Recognition of a Bacillaceae hydrolase by an antibody Fv

The site on this hydrolase sets small hydrophobic side chains and exposed backbone beside several carboxylates. A binder must cover the greasy parts while replacing the water it strips from the polar ones. All structures and binding effects here are model predictions, and experiments might show something different.

Target sequence: MSLFDECGGKTPKHTEDHCNSCICNQFRRLTAGRIVDIIFSGVEYGNLVFMCFDSKTCCATFGDETGTFIADCNKVEAIRLVNG

Starting Fv: VH: EVQLVESGGGLVQPGGSLRLSCAASGFEGPVPSLHWVRQAPGKGLEWVAYIYFIGGFTYYADSVKGRFTISADTSKNTAYLQMNSLRAEDTAVYYCARVPATYGSSSAYFAYWGQGTLVTVSS VL: DIQMTQSPSSLSASVGDRVTITCRASQSIGISVAWYQQKPGKAPKLLIYSSSTLQSGVPSRFSGSRSGTDFTLTISSLQPEDFATYYCQQDRNIVNATFGQGTKVEIK

Folding the sequences together gives this model.
């Protein structure tokens, strides 16, 4: 398992994407390692380590105490920036 | 049996360095993260550092930023704390601690603790 | 940062007494409080998490409650093995977890 490359190092620069919600745009700006809370399907997930965002697939990858999980940025309802 | 075992504590002069280890064993699979928490003699508990193993993301208390470095060897299920520029106020028992693998990582309570390793910073 | 102000710093009690220890969070943290017991020379032991949920293996004489930002640990009938130091901890933030100053429970 490669450090820093769970989502890969490639950022699509010229690809149209389907990730244009306000939350998706926040994930584009978010620095890897930032701690966040999200609401997804009415459920709050707290203290997530943001790992990366793939704008081609709209997938945001997070780490928690069970391991990594992936959410579709179009389905995230809210984000809270912890320590911020 | 789940265990966290710290090692590497000892006596060191101010300005010196020391490296602590915390080996995790008996957990189901690799742990995703580990914390360091310290306790000065006769004092309370102070959170020190956190590492998320996947991606190597690290976090520090303000009191140790720039002096301490947490790292991990995922293949050994082990975290390390490199302590540089040590000061007398760093004298403490250093505990390794683990937040349980529960759904919705809003839980940051420490269900697992090691035995602690004493670091004494003294002339 | 979230500060946890714990009181009292120490108390003296007899076996069978009801003991109450409080912590106040400097801001709203929901139910995100854990309580620990620590005996001399030992690591802390988790008693309660999420304000009121008893950790497995912890006797039912221990309980926790919340009113706003005030959190309480209660020992309903103190036993000889309960003489120890108790700490609260906010667990809302995994980074910069903060602890109360501790409450030493001593035999009277």
């Amino acid at each position: 398992m490669s450090l820093f490359d769970e989502c890969g190092g490639k950022t699509p620069k010229h690809t149209e994407d389907h990730c244009n919600s306000c939350i998706c745009n926040q994930f584009r700006r978010l620095t890897a390692g930032r701690i966040v809370d999200i609401i997804f399907s009415g459920v709050e997930y707290g203290n997530l380590v943001f790992m990366c965002f793939d704008s081609k697939t709209c997938c945001a990858t997070f780490g928690d105490e069970t391991g990594t999980f992936i959410a579709d940025c179009n389905k995230v309802e809210a984000i809270r920036l912890v320590n911020g | 049996e789940v265990q966290l075992v710290e090692s590497g504590g000892g006596l060191v002069q101010p300005g010196g360095s020391l490296r602590l280890s915390c080996a995790a064993s008996g957990f189901e699979g690799p742990v995703p993260s580990l914390h360091w928490v310290r306790q000065a003699p006769g004092k309370g508990l102070e959170w020190v550092a956190y590492i998320y193993f996947i991606g190597g993301f690290t976090y520090y208390a303000d009191s140790v930023k720039g002096r301490f470095t947490i790292s991990a060897d995922t293949s050994k299920n082990t975290a390390y704390l490199q302590m540089n520029s040590l000061r007398a106020e760093d004298t403490a028992v250093y505990y390794c601690a683990r937040v349980p693998a529960t759904y919705g990582s809003s839980s940051a309570y420490f269900a697992y603790w090691g035995q602690g390793t004493l670091v004494t910073v003294s002339s | 940062d979230i500060q946890m102000t714990q009181s009292p710093s120490s108390l003296s009690a007899s076996v069978g007494d009801r003991v109450t220890i409080t912590c106040r969070a400097s801001q709203s943290i929901g139910i995100s409080v854990a309580w620990y017991q620590q005996k001399p020379g030992k690591a802390p032991k988790l008693l309660i998490y999420s304000s009121s949920t008893l950790q497995s293996g912890v006797p039912s004489r221990f309980s926790g409650s919340r009113s706003g930002t005030d959190f309480t640990l209660t020992i309903s009938s103190l036993q000889p093995e309960d003489f120890a130091t108790y700490y609260c901890q906010q667990d809302r933030n995994i980074v910069n977890a903060t602890f109360g100053q501790g409450t030493k429970v001593e035999i009277k």

Numbering is sequential along each chain. Binder residues are marked heavy or light, and unmarked residues belong to the target. The starting Fv is the first running best.

Variant 1. Heavy P32L, Y52A and Y103H replace a proline against Glu65, a tyrosine that lies on Val49 and hydrogen-bonds to the backbone of Asp64 and Gly67, and a tyrosine against Tyr45. If you make these changes, predicted binding falls sharply. No reliable pose emerges. Losing the ring and hydroxyl of heavy Tyr52 is a plausible cause, but the changes are not tested separately.

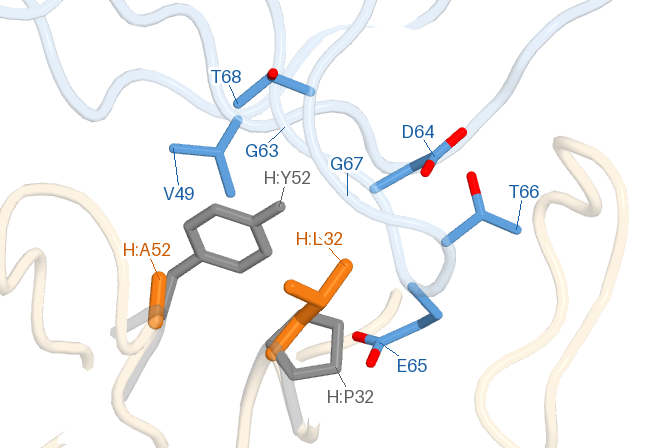
Heavy Y52A and P32L laid onto the earlier pose near Val49, Asp64, Glu65 and Gly67, with old side chains gray, new ones orange and target residues blue. The close-ups each come from a single predicted structure, whose polar contacts are dashed; only those that persist from model to model count as bonds in the text.

Variant 2. Heavy S33D, Y50I and G56N alter a serine hydrogen-bonded to Glu65, a tyrosine grazing Val49 and Glu65, and a glycine grazing Leu3. Introduce them and what you get is a steep decline in predicted binding. The complex cannot be placed with confidence. An aspartate beside Glu65 may repel it, though the other changes could contribute.

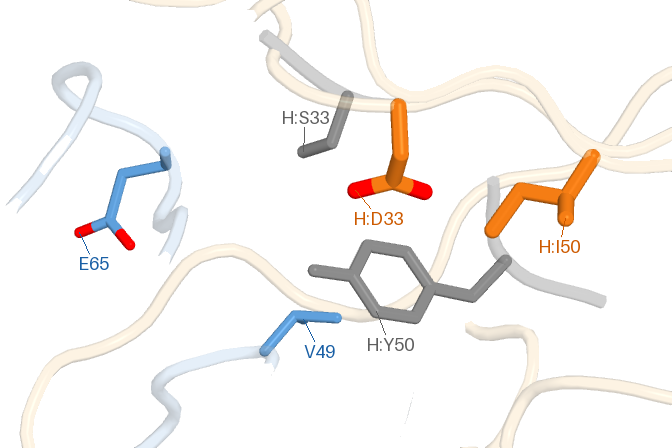
Heavy S33D and Y50I with Val49 and Glu65.

Variant 3. Heavy F57Y adds a hydroxyl to the ring covering Ala32, Gly33, Val49 and Met51. As a variant of the running best, it is predicted to be about equally effective. Tyrosine covers the same residues, suggesting that the ring does the work.

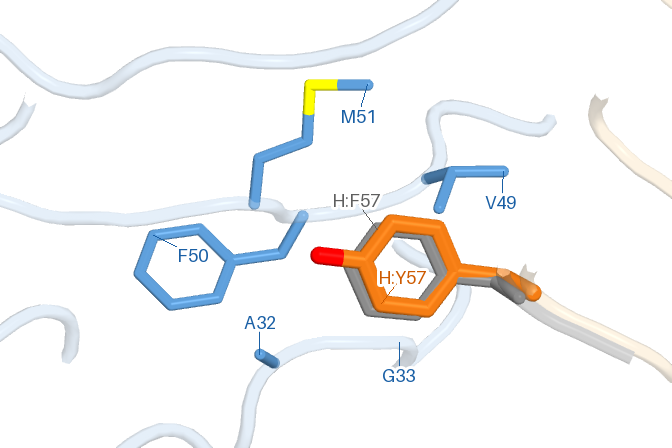
Heavy F57Y with Ala32, Gly33, Val49 and Met51.

Variant 4. Heavy R98Y replaces an arginine salt-bridged to Glu65, while heavy S105T and light N93S alter residues that brush Gly46 and the Asn47 and Val82 region, respectively. If you make these changes, modelled binding goes down. The tyrosine only skims Glu65, and heavy Ser106 loses its hold on Gly46 and Asn47. The cost may be shared among these losses.

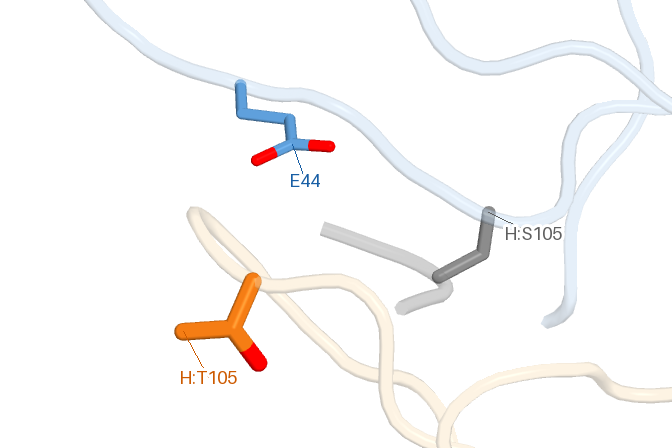
Heavy S105T near Glu44, with the old binder laid onto the new pose.

Variant 5. Heavy G56S gives a side chain to the glycine at the edge of Leu3. Introduce it and predicted binding hardly shifts. The serine finds no lasting partner, as suits a peripheral position.

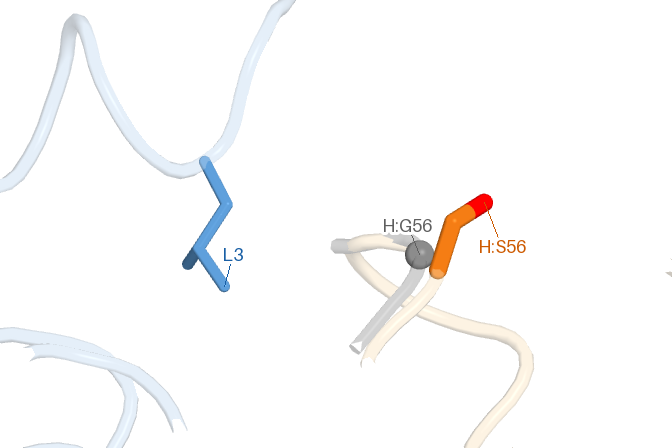
Heavy G56S near Leu3.

Variant 6. Heavy F57L removes the ring over Ala32, Gly33, Val49 and Met51, while heavy S105G and light N93D alter faint contacts near Gly46 and Val82. This variant is predicted to be a much weaker binder. Leucine retains only Gly33, light Asp93 rests on Val82, and heavy Ser106 leaves Gly46. Poorer coverage of the hydrophobic patch is a likely contributor.

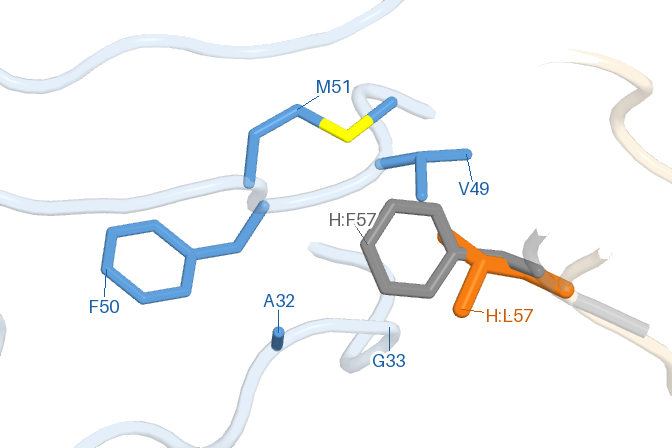
Heavy F57L with Ala32, Gly33, Val49 and Met51.

Variant 7. Heavy P100Y replaces a proline that scarcely reaches Glu65. If you make this change, computed binding stays about level. The tyrosine has no steady contact, and heavy Arg98 loses its salt bridge and hydrogen bond to Glu65. That pairing therefore seems dispensable.

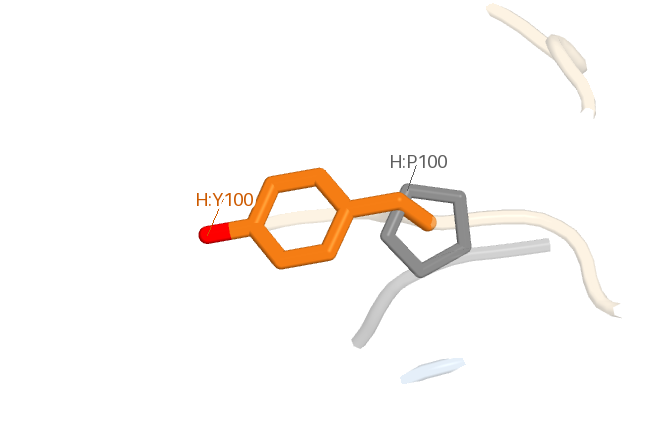
Heavy P100Y, with no target residue close enough to draw.

Variant 8. Heavy F53M changes a residue with no persistent target contact. Introduce it and you get essentially no shift in predicted binding. Methionine is equally detached, and new packing of heavy Ile54 on Gly67 brings no evident benefit.

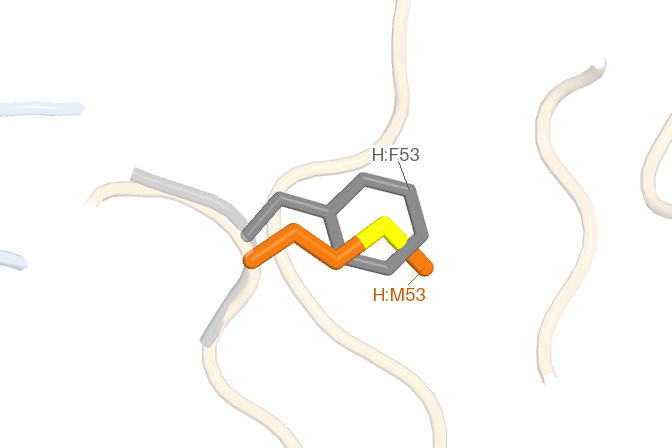
Heavy F53M, with no target residue within drawing range.

Variant 9. Heavy P32N replaces the proline against Glu65. As a variant of the running best, it is a stronger binder in the model and is carried forward. Asparagine keeps the packing and adds hydrogen bonds, both to the Glu65 backbone and through its own. Heavy Ala101 also settles on Glu65, and light Asn93 bonds to Arg80. Proline has neither a backbone NH nor a polar side chain, so supplying donors probably explains the gain.

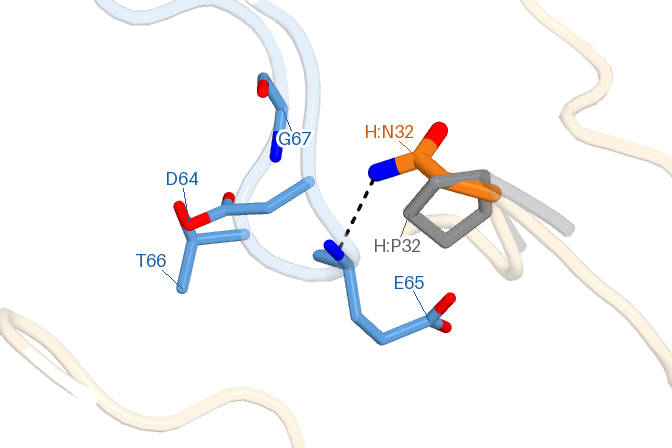
Heavy P32N with Asp64, Glu65, Thr66 and Gly67.

Variant 10. Heavy Y103P removes a tyrosine that now both packs against Tyr45 and hydrogen-bonds to it. If you make this change, predicted binding stays roughly put. Proline lies against Thr66 instead, so the aromatic pairing appears replaceable.

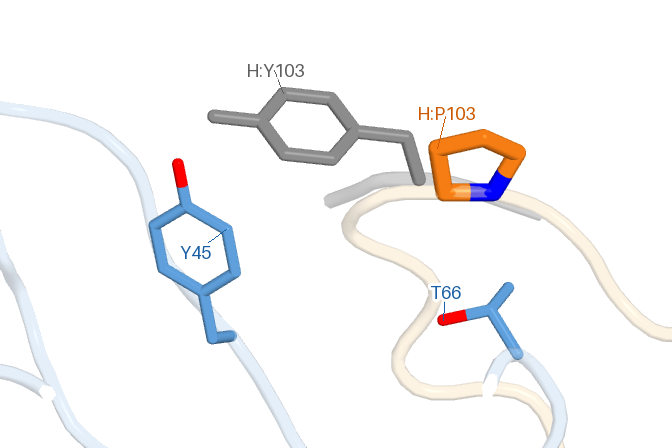
Heavy Y103P with Tyr45 and Thr66.

Variant 11. Heavy N32P, A101Y and Y103P replace the asparagine bonded to Glu65, an alanine against Glu65 and Thr66, and the tyrosine on Tyr45. Introduce them and expected binding declines. The asparagine's hydrogen bonds vanish and heavy Tyr101 makes only glancing contact, although heavy Tyr50 and Arg98 gain bonds to Glu65. Since heavy Y103P alone is neutral, suspicion falls on undoing the earlier gain, and possibly on the bulkier tyrosine.

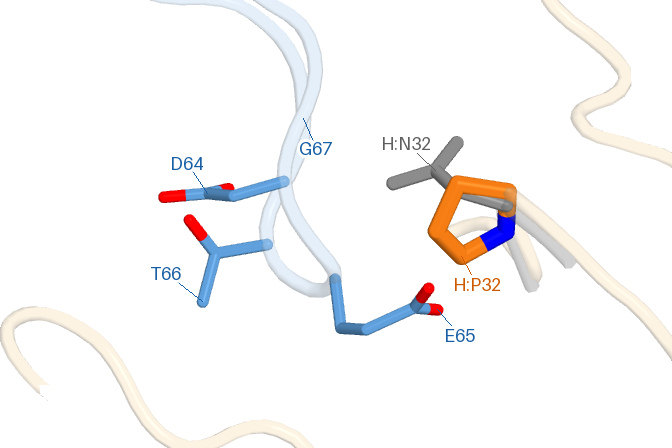
Heavy N32P with Asp64, Glu65, Thr66 and Gly67.

Variant 12. Heavy Y103I, S105T and S106T replace the tyrosine on Tyr45 and serines whose backbones bond to Gly46 and Asn47. This variant is predicted to bind more strongly and becomes the running best. Heavy Ile103 spans Tyr45 and Thr66, heavy Thr105 takes over the bond to Asn47, and heavy Thr106 meets Glu44. The backbone of heavy Gly104 now bonds to Gly46 and Asp64, and heavy Tyr50 bonds to Glu65. The β-branched residues may together favor a better-fitting loop, but none can be credited alone.

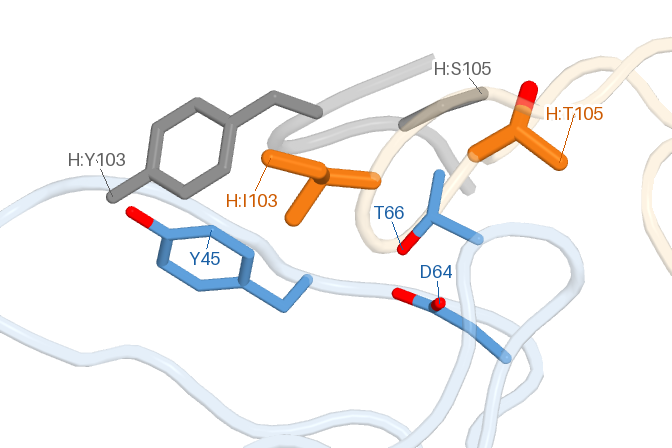
Heavy Y103I and S105T with Tyr45, Asp64 and Thr66.

Variant 13. Heavy I54L, heavy F57W and light V95G alter the isoleucine on Met51, Gly67 and Thr68, the ring on Ala32, Gly33 and Val49, and a valine on Ile35. If you make these changes, predicted binding drops steeply. Tryptophan keeps the ring's contacts, but leucine barely reaches Met51 and Thr68, and glycine abandons Ile35. Heavy Gly104 also loses its bonds. Looser hydrophobic packing and a displaced loop may both contribute.

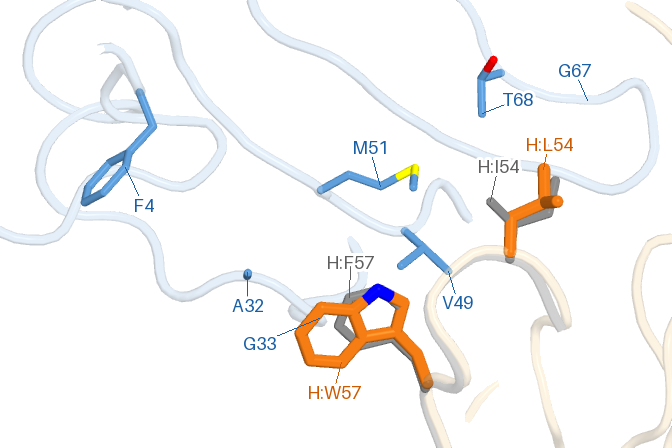
Heavy F57W and I54L with Ala32, Gly33, Val49, Met51 and Thr68.

Variant 14. Light R92Y replaces an arginine that forms salt bridges with Asp37 and Glu44, close to the like charge of Arg80. Introduce it and modelled binding declines. Tyrosine keeps a backbone bond to Asn47 and gains a bond to Arg80, but the salt bridges go and light Val95 leaves Ile35. Pairing with the carboxylates apparently outweighs any repulsion from Arg80.

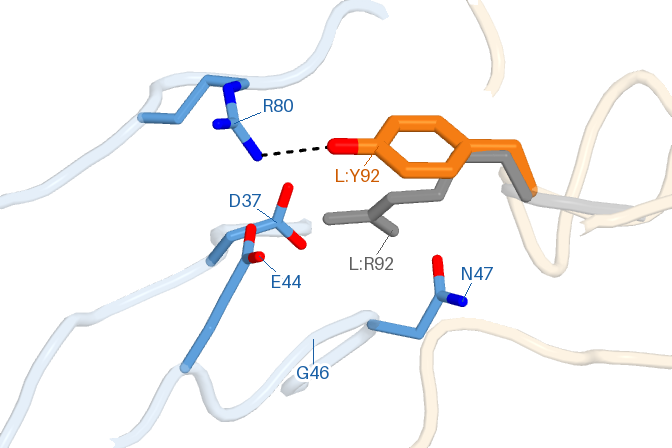
Light R92Y with Asp37, Glu44, Asn47 and Arg80.

Variant 15. Heavy F57P, heavy T102M and light I94L alter the ring on Ala32, Gly33 and Val49, a threonine skimming Asp64 to Thr66, and an isoleucine against Ile35, Asn47 and Glu65. This variant is expected to be a weaker binder. Proline loses Ala32, leucine retains only Asn47, and methionine stays marginal. Heavy Ile54 and Tyr59 also shed packing, so the loss is probably spread across the interface.

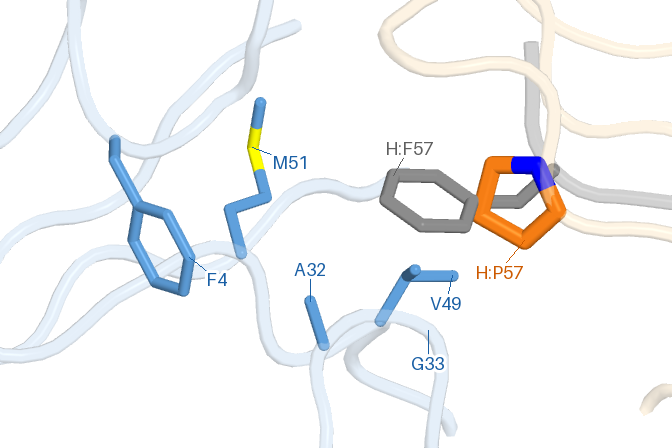
Heavy F57P with Ala32, Gly33, Val49 and Met51.

Variant 16. Heavy S33K, Y59N and G104K replace the serine bonded to Glu65, a tyrosine that lies on Gly33 and Ile35 and bonds to the Gly33 backbone, and the glycine bonded to Gly46 and Asp64. If you make these changes, predicted binding falls a long way. Heavy Lys33 gains a salt bridge to Glu65, but asparagine scarcely reaches the tyrosine's partners and heavy Lys104 has no steady contact. The new ion pair seems unable to repay the lost packing and backbone bonds.

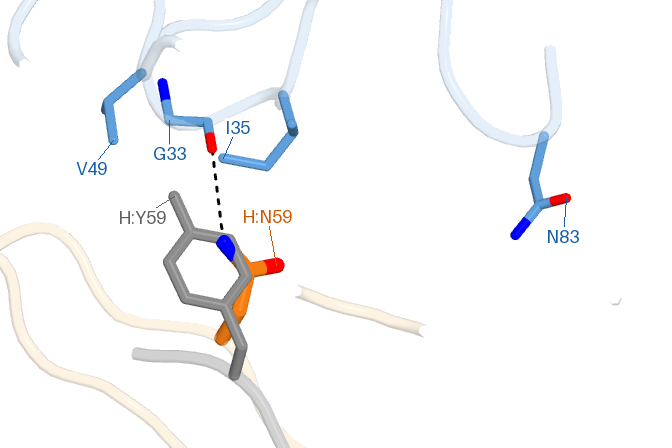
Heavy Y59N with Gly33, Ile35 and Val49.

Variant 17. Heavy N32R replaces the asparagine bonded to the Glu65 backbone. Introduce it and computed binding shows little shift. Arginine keeps that bond, adds bonding to the Thr66 backbone and packs from Glu65 to Gly67, while heavy Tyr50 loses Glu65 and heavy Ile54 loses Gly67. Either donor appears to serve, and asparagine is retained.

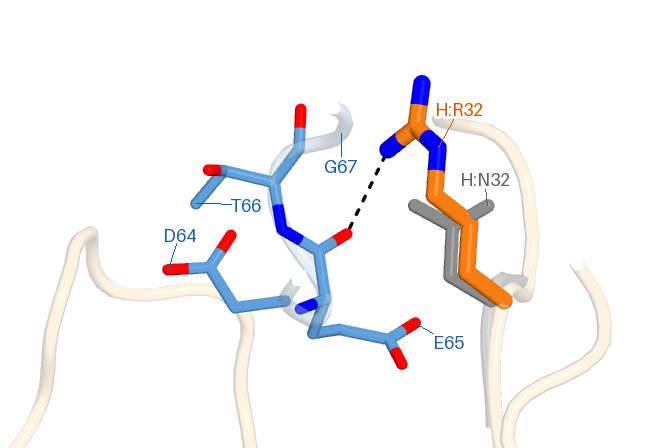
Heavy N32R with Glu65, Thr66 and Gly67.

The best design overall is variant 12, carrying heavy P32N, Y103I, S105T and S106T. Its interface is modelled with confidence, and it is predicted to bind far better than the starting Fv.

Final Fv: VH: EVQLVESGGGLVQPGGSLRLSCAASGFEGPVNSLHWVRQAPGKGLEWVAYIYFIGGFTYYADSVKGRFTISADTSKNTAYLQMNSLRAEDTAVYYCARVPATIGTTSAYFAYWGQGTLVTVSS VL: DIQMTQSPSSLSASVGDRVTITCRASQSIGISVAWYQQKPGKAPKLLIYSSSTLQSGVPSRFSGSRSGTDFTLTISSLQPEDFATYYCQQDRNIVNATFGQGTKVEIK

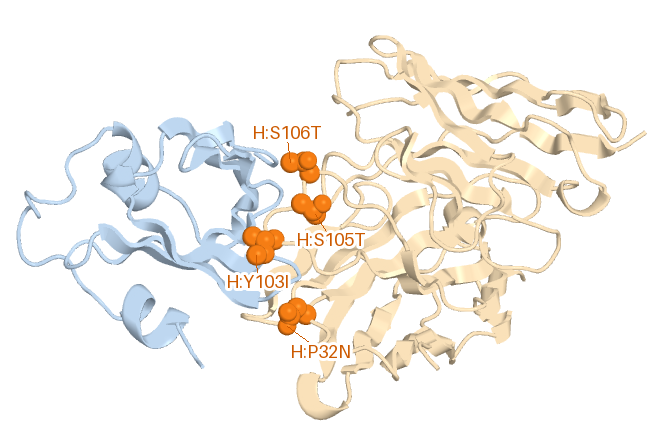
The final complex, with the target pale blue, the binder pale orange and side chains that differ from the start as orange spheres.

The predictions favor neutral or basic hydrogen-bond donors around Glu65, with asparagine or arginine at heavy 32 supported by heavy Ser33, and a positive charge at light 92 facing Asp37 and Glu44. The hydrophobic surface appears to want phenylalanine or tyrosine at heavy 57, tyrosines at heavy 52 and 59 that also bond to target backbone, and branched side chains at heavy 54, light 94 and light 95. Along Glu44 to Asn47 and Thr66, the favored arrangement is heavy Ile103, Gly104, Thr105 and Thr106, binding largely through backbone.

Avoid proline at heavy 32 and the loss of charge at light 92. On the less certain evidence of combined changes, also avoid an acid beside Glu65, a long side chain at heavy 104, and trimming the rings or branched residues that cover the hydrophobic surface. The changes tried singly at heavy 53, 56 and 100 offer no predicted gain.